# Substitutions in a minibinder against a bacterial glycerol-3-phosphate dehydrogenase C-terminal domain

The binder covers a largely helical surface of its target, a bacterial protein containing a glycerol-3-phosphate dehydrogenase C-terminal domain. Aliphatic and aromatic side chains lie there beside acidic residues and a loop rich in basic ones. The binder has 63 residues, forming a leading loop and two helices. All structures and binding outcomes here are computed, with no measurement behind them.

Target sequence: ASKYGSNVDELFNIAQTAQYHTSKLPLEIYVELIYGIQQEMVFKPTDFLVRRSGKLYFNIDDVLQYKDAVIDVLADMLQYSEGQKQAYTDEVNKAIDEAQSGNNQPAVKQ

Starting binder: NNPPPGGVSRSEIMRALRKVAKSRFRRMKEAERQGDPEEAERNRRAYNDIMEVLEEEEAAAAQ

The predicted pose of the binder on its target:
Amino acid sequence: ASKYGSNVDELFNIAQTAQYHTSKLPLEIYVELIYGIQQEMVFKPTDFLVRRSGKLYFNIDDVLQYKDAVIDVLADMLQYSEGQKQAYTDEVNKAIDEAQSGNNQPAVKQ
Amino acid sequence: NNPPPGGVSRSEIMRALRKVAKSRFRRMKEAERQGDPEEAERNRRAYNDIMEVLEEEEAAAAQ
Repeated sequence: ASKYGSNVDELFNIAQTAQYHTSKLPLEIYVELIYGIQQEMVFKPTDFLVRRSGKLYFNIDDVLQYKDAVIDVLADMLQYSEGQKQAYTDEVNKAIDEAQSGNNQPAVKQ
Repeated sequence: NNPPPGGVSRSEIMRALRKVAKSRFRRMKEAERQGDPEEAERNRRAYNDIMEVLEEEEAAAAQ
């Protein structure tokens, strides 16, 4: 018998929740999101989708496909206000726009 | 051998964990190449955490 709690059993239970199934996320993205919340201080969607460098954490196609689902899961789990949810969504969209523009913006005048 | 109704099988969970571990390892190596030790350490920690879970489950299944 195991002397420790089972992390796989906990993930197994999470994968069976209505929240996972209604999220429409691939299981591996959902697992990474939960790990980020629990272990990496993910709070805003950009904490998960964007690296500290400003580059996207996932390829652009996955980000475009799943960003709204990620935002919805975080909003529900972390109880965002409507204002928080809108502001964080705007941040995600800005990061995507910058990634799609080539991300090598010359310095603009000060 | 039947997963719970509407659930995800244990093998599907294990497969997802292996994908996440592989992704985190790749990202750790990329961060090292780019000279970003904090990002490398974050991904290394995630990789190690996930591998520990996988190894515990594989050992339990082998017994």

Each variant is built on the template, the best design so far, and compared with it.

## p.Arg10Glu, p.Lys19Ser, p.Arg24Leu and p.Glu57Arg

Predicted binding after these four substitutions is far worse than that of the template. Binder Arg24, in the first helix, forms salt bridges with target Glu32 and Glu40 and a hydrogen bond to Tyr57. Leucine can do neither and only grazes target Met41. The pose shifts, and binder Glu10 and Arg57 rest on target Phe12, Ser19 on Glu28. Losing the arginine is a plausible cause, though it is not tested alone.

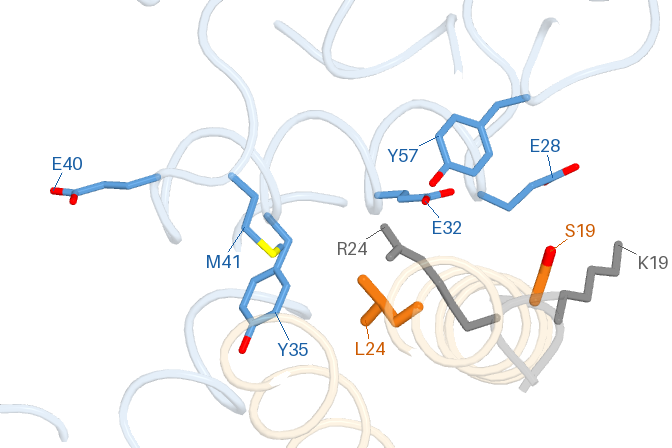
Binder p.Arg24Leu and p.Lys19Ser near target Glu28, Glu32, Glu40 and Tyr57, with old side chains gray, new ones orange and target residues blue. Here and below, any dashes link polar atoms that lie close in one sampled model; a bond that most other predictions lack is treated as absent in the text.

## p.Pro4Ser, p.Val20Thr, p.Arg24His and p.Glu39Arg

With this set, predicted affinity falls sharply. No reliable pose emerges, so only the old contacts offer clues. Binder Pro4 lies against target Gln16, Val20 against Glu28, Val31 and Glu32, and Glu39 pairs with Arg51. The variant adds polarity at a packing site, may put like charges together, and replaces Arg24 with a shorter, mostly neutral residue.

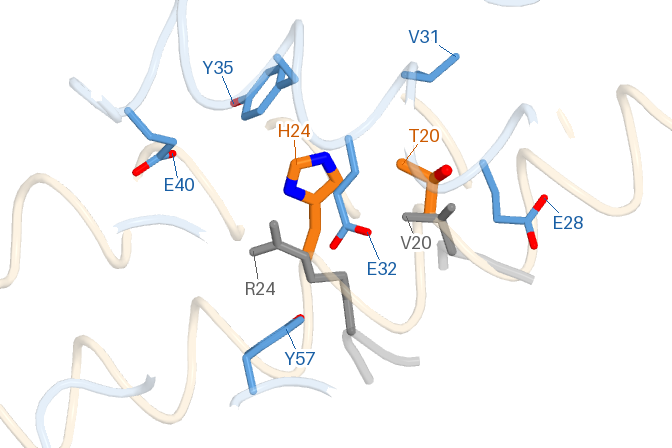
Binder p.Arg24His and p.Val20Thr with target Val31, Glu32, Glu40 and Tyr57.

## p.Leu17Phe, p.Lys19Pro, p.Arg24Tyr and p.Arg45Met

The computed verdict on this combination is a large loss. Again the binder cannot be placed with confidence. In the template, Leu17, Lys19 and Arg45 only brush target Val31, Glu28 and Tyr35, respectively. Tyrosine removes the charge at binder position 24, and proline, lacking a backbone NH, may distort the first helix.

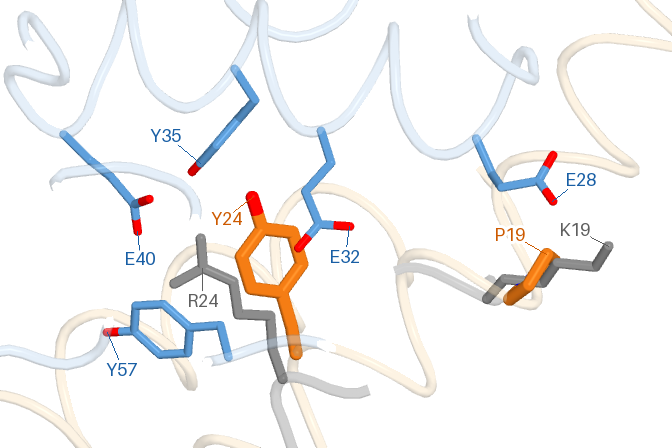
Binder p.Arg24Tyr and p.Lys19Pro with target Glu28, Glu32, Glu40 and Tyr57.

## p.Val53Gly

After p.Val53Gly, modelled binding is better than the template's. Valine in the binder's second helix packs against target Val8, whereas glycine hardly reaches it. Contacts appear elsewhere: binder Gly7 makes a backbone hydrogen bond to target His21, binder Val8 meets Leu27, and Leu17 meets Val31. Removing bulk may let the binder settle more snugly. This variant becomes the template.

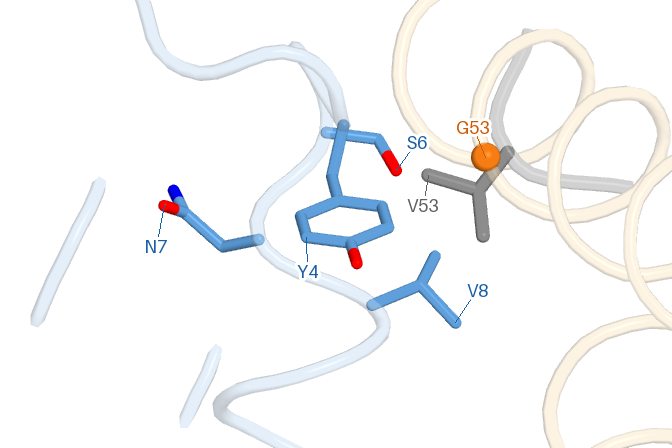
Binder p.Val53Gly beside target Ser6 and Val8.

## p.Ser9Thr, p.Arg10Gln, p.Arg24Tyr and p.Glu57Asp

These substitutions greatly weaken predicted affinity. Binder Tyr24 leans on target Tyr35, giving up the arginine's bonds to Glu32, Glu40 and Tyr57. Binder Thr9 and Gln10 lie by target Phe12, Asp57 packs on Val8, and the Gly7 hydrogen bond disappears. Aromatic packing seems a poor exchange for charge pairing, although the other substitutions may contribute.

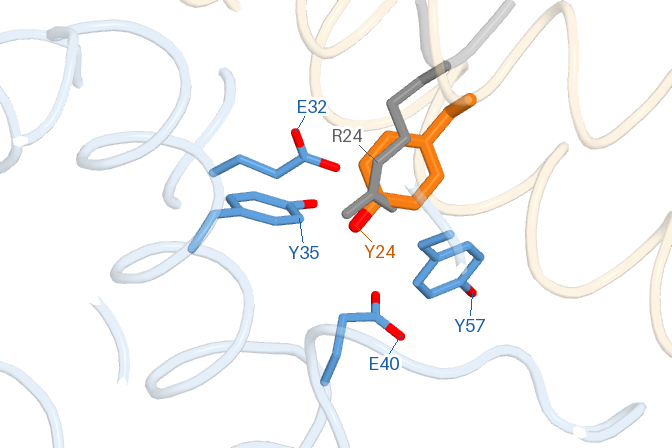
Binder p.Arg24Tyr among target Glu32, Tyr35, Glu40 and Tyr57.

## p.Ile13Phe

For p.Ile13Phe, the prediction is a gain. Isoleucine in the binder's first helix touches target Phe12 and Ala15, and phenylalanine extends this to Leu11 and Val31. The larger ring probably fills the hydrophobic patch more completely. Nearby, binder Arg10 gains a salt bridge with target Asp9, and Met14 packs against Val8. Phe13 is carried forward.

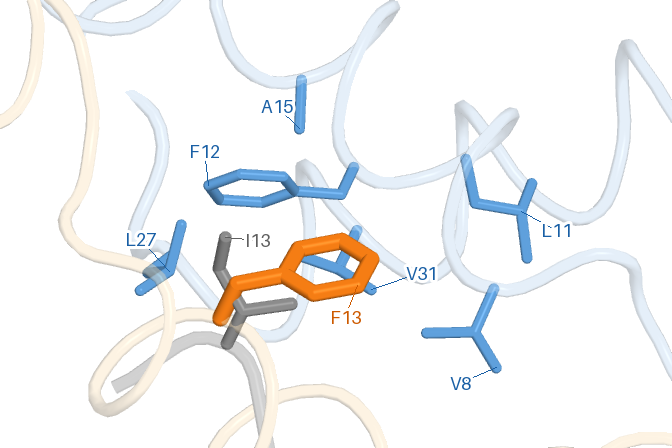
Binder p.Ile13Phe against target Leu11, Phe12, Ala15 and Val31.

## p.Val8Ile, p.Gln34Glu, p.Asn48Asp and p.Glu56Arg

Binding with these four substitutions is predicted to surpass that of the template. In the binder's leading loop, Ile8 keeps valine's contact with target Leu27 and backbone hydrogen bond to Gln16, and adds Ala15, Tyr20 and Tyr30. Binder Glu34 forms salt bridges with target Arg51 and Lys55, where neutral glutamine scarcely made contact. Binder Arg56 settles onto target Tyr4 and Gly5, while position 48 remains without a stable partner. Packing and charge pairing may both help, but the credit cannot be divided. All four enter the template.

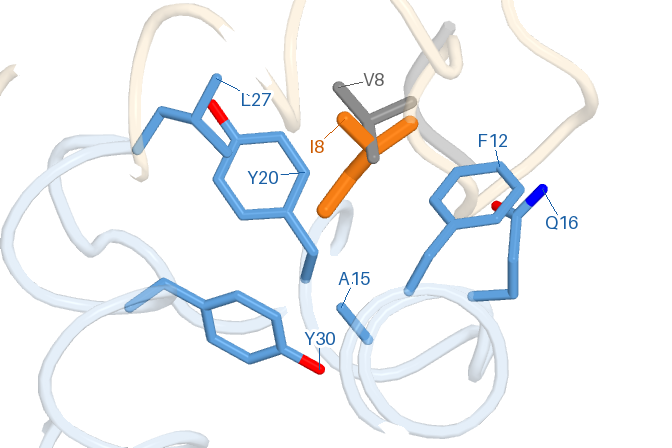
Binder p.Val8Ile with target Ala15, Gln16, Tyr20, Leu27 and Tyr30.

## p.Ile50Tyr

With p.Ile50Tyr, expected affinity declines. Isoleucine in the binder's second helix packs against target Tyr35. Tyrosine keeps that contact, reaches Val31 and hydrogen-bonds to Glu32. However, binder Phe13 loses target Ala15, Met14 loses Val8, and Ala16 loses Val31. The bulky ring may disturb the first helix's fit, so Ile50 stays.

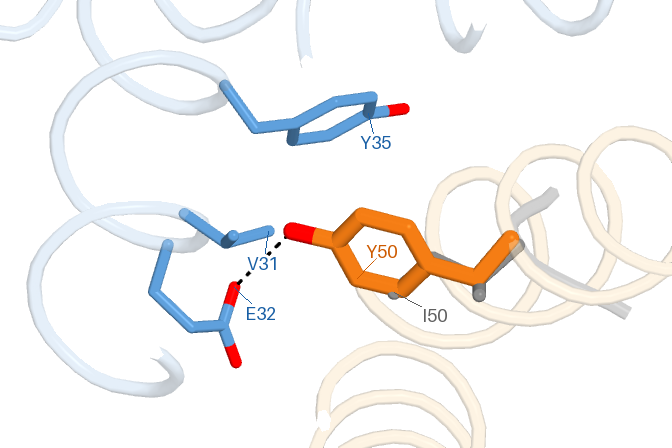
Binder p.Ile50Tyr with target Val31, Glu32 and Tyr35.

## p.Gly7Gln

The computed effect of p.Gly7Gln is neutral. Glycine in the binder's leading loop now only skims target Gln16, and glutamine merely brushes Gln16 and His21. The added polar side chain apparently finds no firm partner, and the template is unchanged.

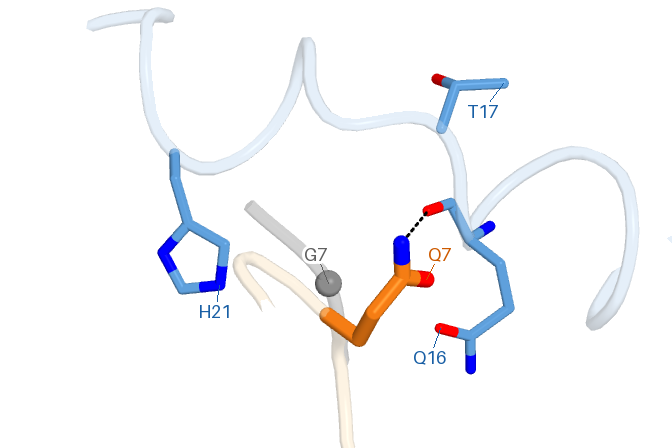
Binder p.Gly7Gln near target Gln16 and His21.

## p.Arg42Asn

Predicted binding after p.Arg42Asn is on par with the template's. Arginine in the binder's second helix forms a salt bridge with target Glu40, which the shorter, neutral asparagine hardly reaches. The bridge seems to add little, perhaps because binder Arg24 also pairs with Glu40. The template keeps Arg42.

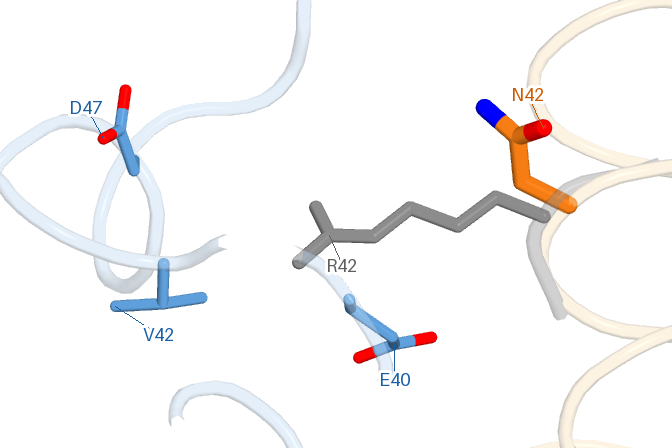
Binder p.Arg42Asn near target Glu40 and Asp47.

## p.Gly6Asp, p.Asp36Ser, p.Ala46Gly and p.Ile50Leu

This group lowers modelled affinity. Binder Ala46 packs against target Tyr35, and glycine largely gives up that contact, while Leu50 still touches the ring. Binder loop positions 6 and 36 have little contact before or after, and Arg42 loses its salt bridge. Looser packing or a less stable second helix could be responsible, but no substitution is isolated.

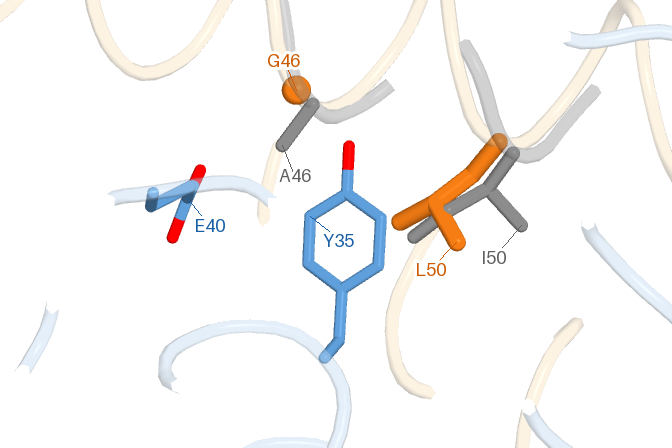
Binder p.Ala46Gly and p.Ile50Leu beside target Tyr35 and Glu40.

## p.Phe13His

For p.Phe13His, the predicted verdict is a large loss. Histidine hydrogen-bonds to the backbone of target Leu11 and still touches Phe12 and Ala15, but loses Val31. The pose shifts, separating binder Ile8 from target Leu27 and Met14 from Val8. Since isoleucine also trails phenylalanine, this site seems to favor both size and hydrophobicity.

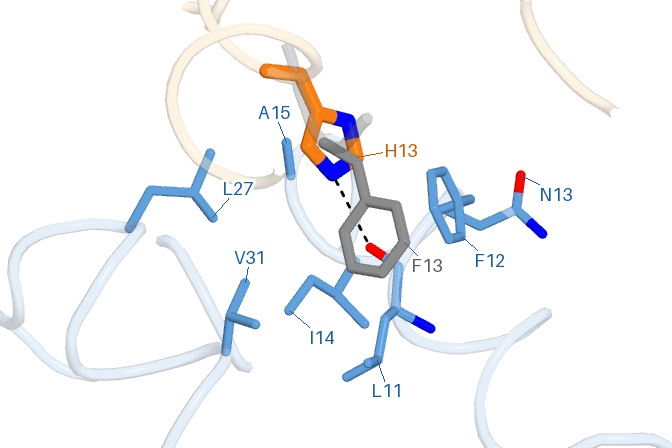
Binder p.Phe13His among target Leu11, Phe12, Ala15, Leu27 and Val31.

## p.Glu12Arg

After p.Glu12Arg, computed binding roughly matches the template's. Glutamate in the binder's first helix grazes target Leu27, while arginine lies against it. Neither has a charged partner on the target, which may explain why the reversal matters so little. Glu12 is retained.

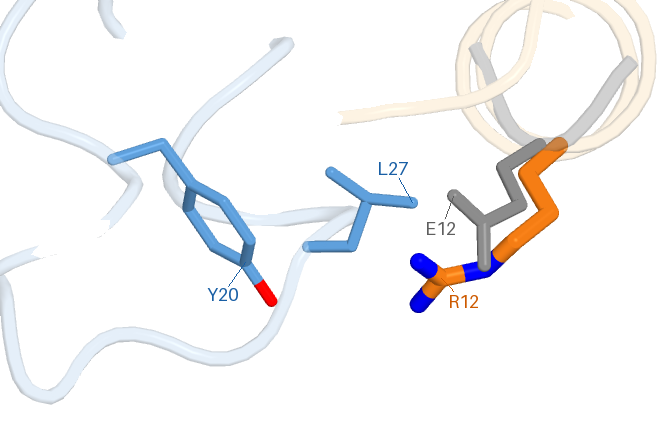
Binder p.Glu12Arg near target Tyr20 and Leu27.

## p.Ile50Val

With p.Ile50Val, predicted affinity drops steeply. Valine, one carbon smaller, loses target Tyr35 and only skims Val8. Binder Ala16 and Leu17 also lose target Val31, and Met14 loses Val8. Together with the tyrosine variant, this suggests that position 50 needs a closely fitted side chain that also supports the first helix's packing.

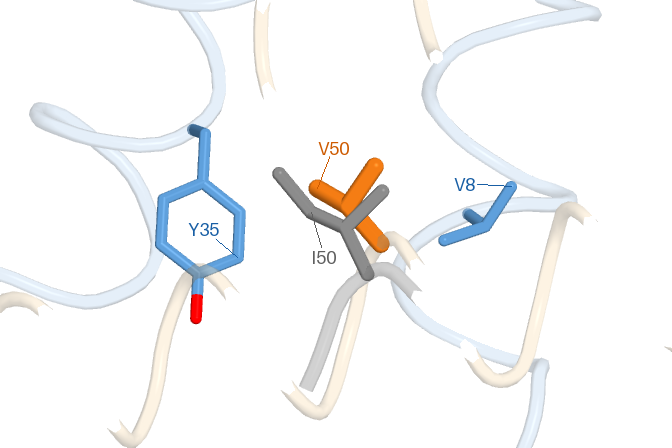
Binder p.Ile50Val with target Val8 and Tyr35.

## p.Ile8Val, p.Met14Ile, p.Glu39Asp and p.Glu57Ala

Together, these substitutions give a large computed loss. Binder Val8 no longer reaches target Tyr30, and positions 14 and 57 both let go of target Val8. Binder Asp39 bonds with target Arg51 and Tyr57, but Arg24 and Arg27 each lose a hydrogen bond to Tyr57, and Glu34 loses Arg51. Thinner packing and the rearranged polar network may share responsibility.

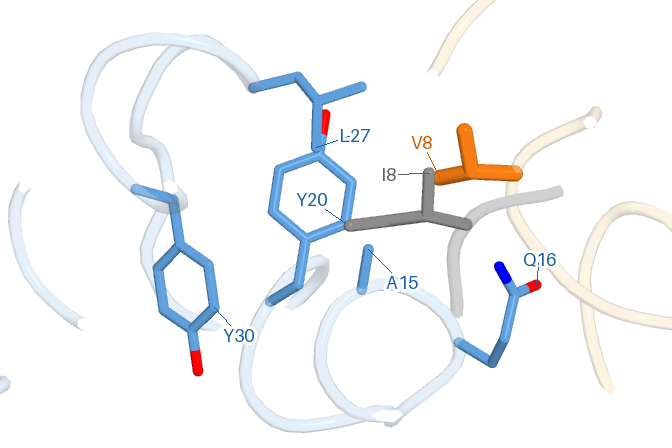
Binder p.Ile8Val with target Ala15, Tyr20, Leu27 and Tyr30.

## p.Pro4Tyr, p.Arg27Met, p.Glu30Trp and p.Asn43Phe

Binding of this variant is expected to be weaker than the template's. Binder Arg27 hydrogen-bonds to the side chain and backbone of target Tyr57, despite the nearby positive Arg51. In a shifted pose, Met27 instead packs along target Arg52, Ser53, Gly54 and Phe58. Binder Trp30 meets target Phe58, Phe43 meets Arg52, and Tyr4 finds no partner. The new packing apparently fails to repay the lost polar bonds, which include binder Glu34's bridge to target Arg51.

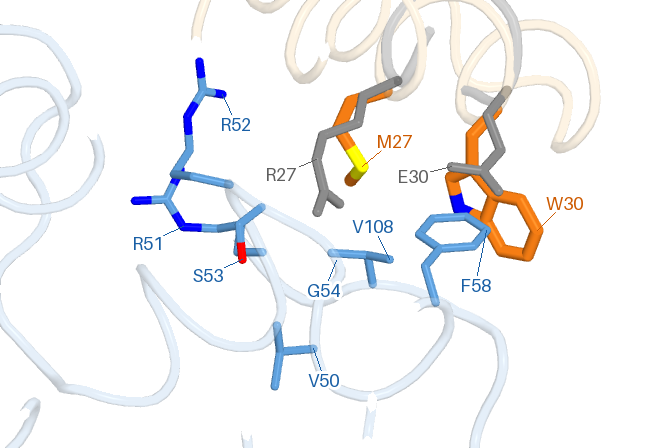
Binder p.Arg27Met and p.Glu30Trp near target Arg51, Arg52, Ser53 and Phe58, with the old binder laid onto the new pose.

## The resulting design

The best design carries p.Val8Ile, p.Ile13Phe, p.Gln34Glu, p.Asn48Asp, p.Val53Gly and p.Glu56Arg. It is predicted to bind far better than the starting binder, with a confidently modelled interface.

Final binder: NNPPPGGISRSEFMRALRKVAKSRFRRMKEAEREGDPEEAERNRRAYDDIMEGLEREEAAAAQ

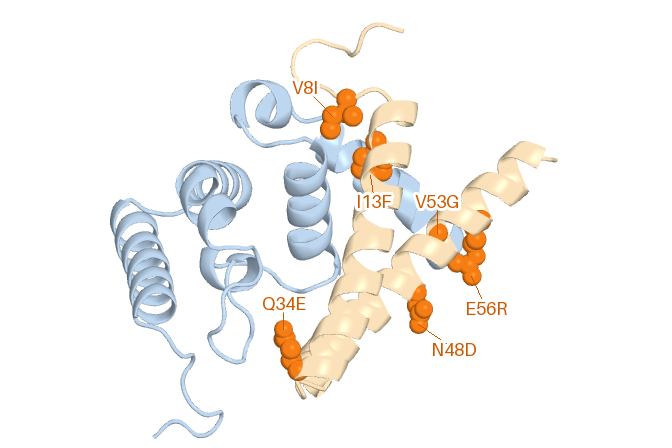
The whole complex, with the target pale blue, the binder pale orange and side chains that differ from the start as orange spheres.

## What this target wants

The predictions favor close hydrophobic packing at one end of the site. That means phenylalanine at binder position 13, against target Leu11, Phe12, Ala15 and Val31, and probably isoleucine at 8, against Tyr20, Leu27 and Tyr30. Isoleucine is preferred at binder position 50, beside target Tyr35, and glycine over valine at 53.

At the polar end, they favor keeping binder Arg24 for target Glu32 and Glu40, Arg27 for Tyr57, and Glu34 for Arg51 and Lys55, although these positions change only in combinations. Binder positions 7, 12 and 42 tolerate the substitutions tried.

The models argue against a polar ring at binder position 13, a smaller or much bulkier residue at 50, and trading the charged network for hydrophobic contacts. A new contact is best judged together with what it displaces elsewhere.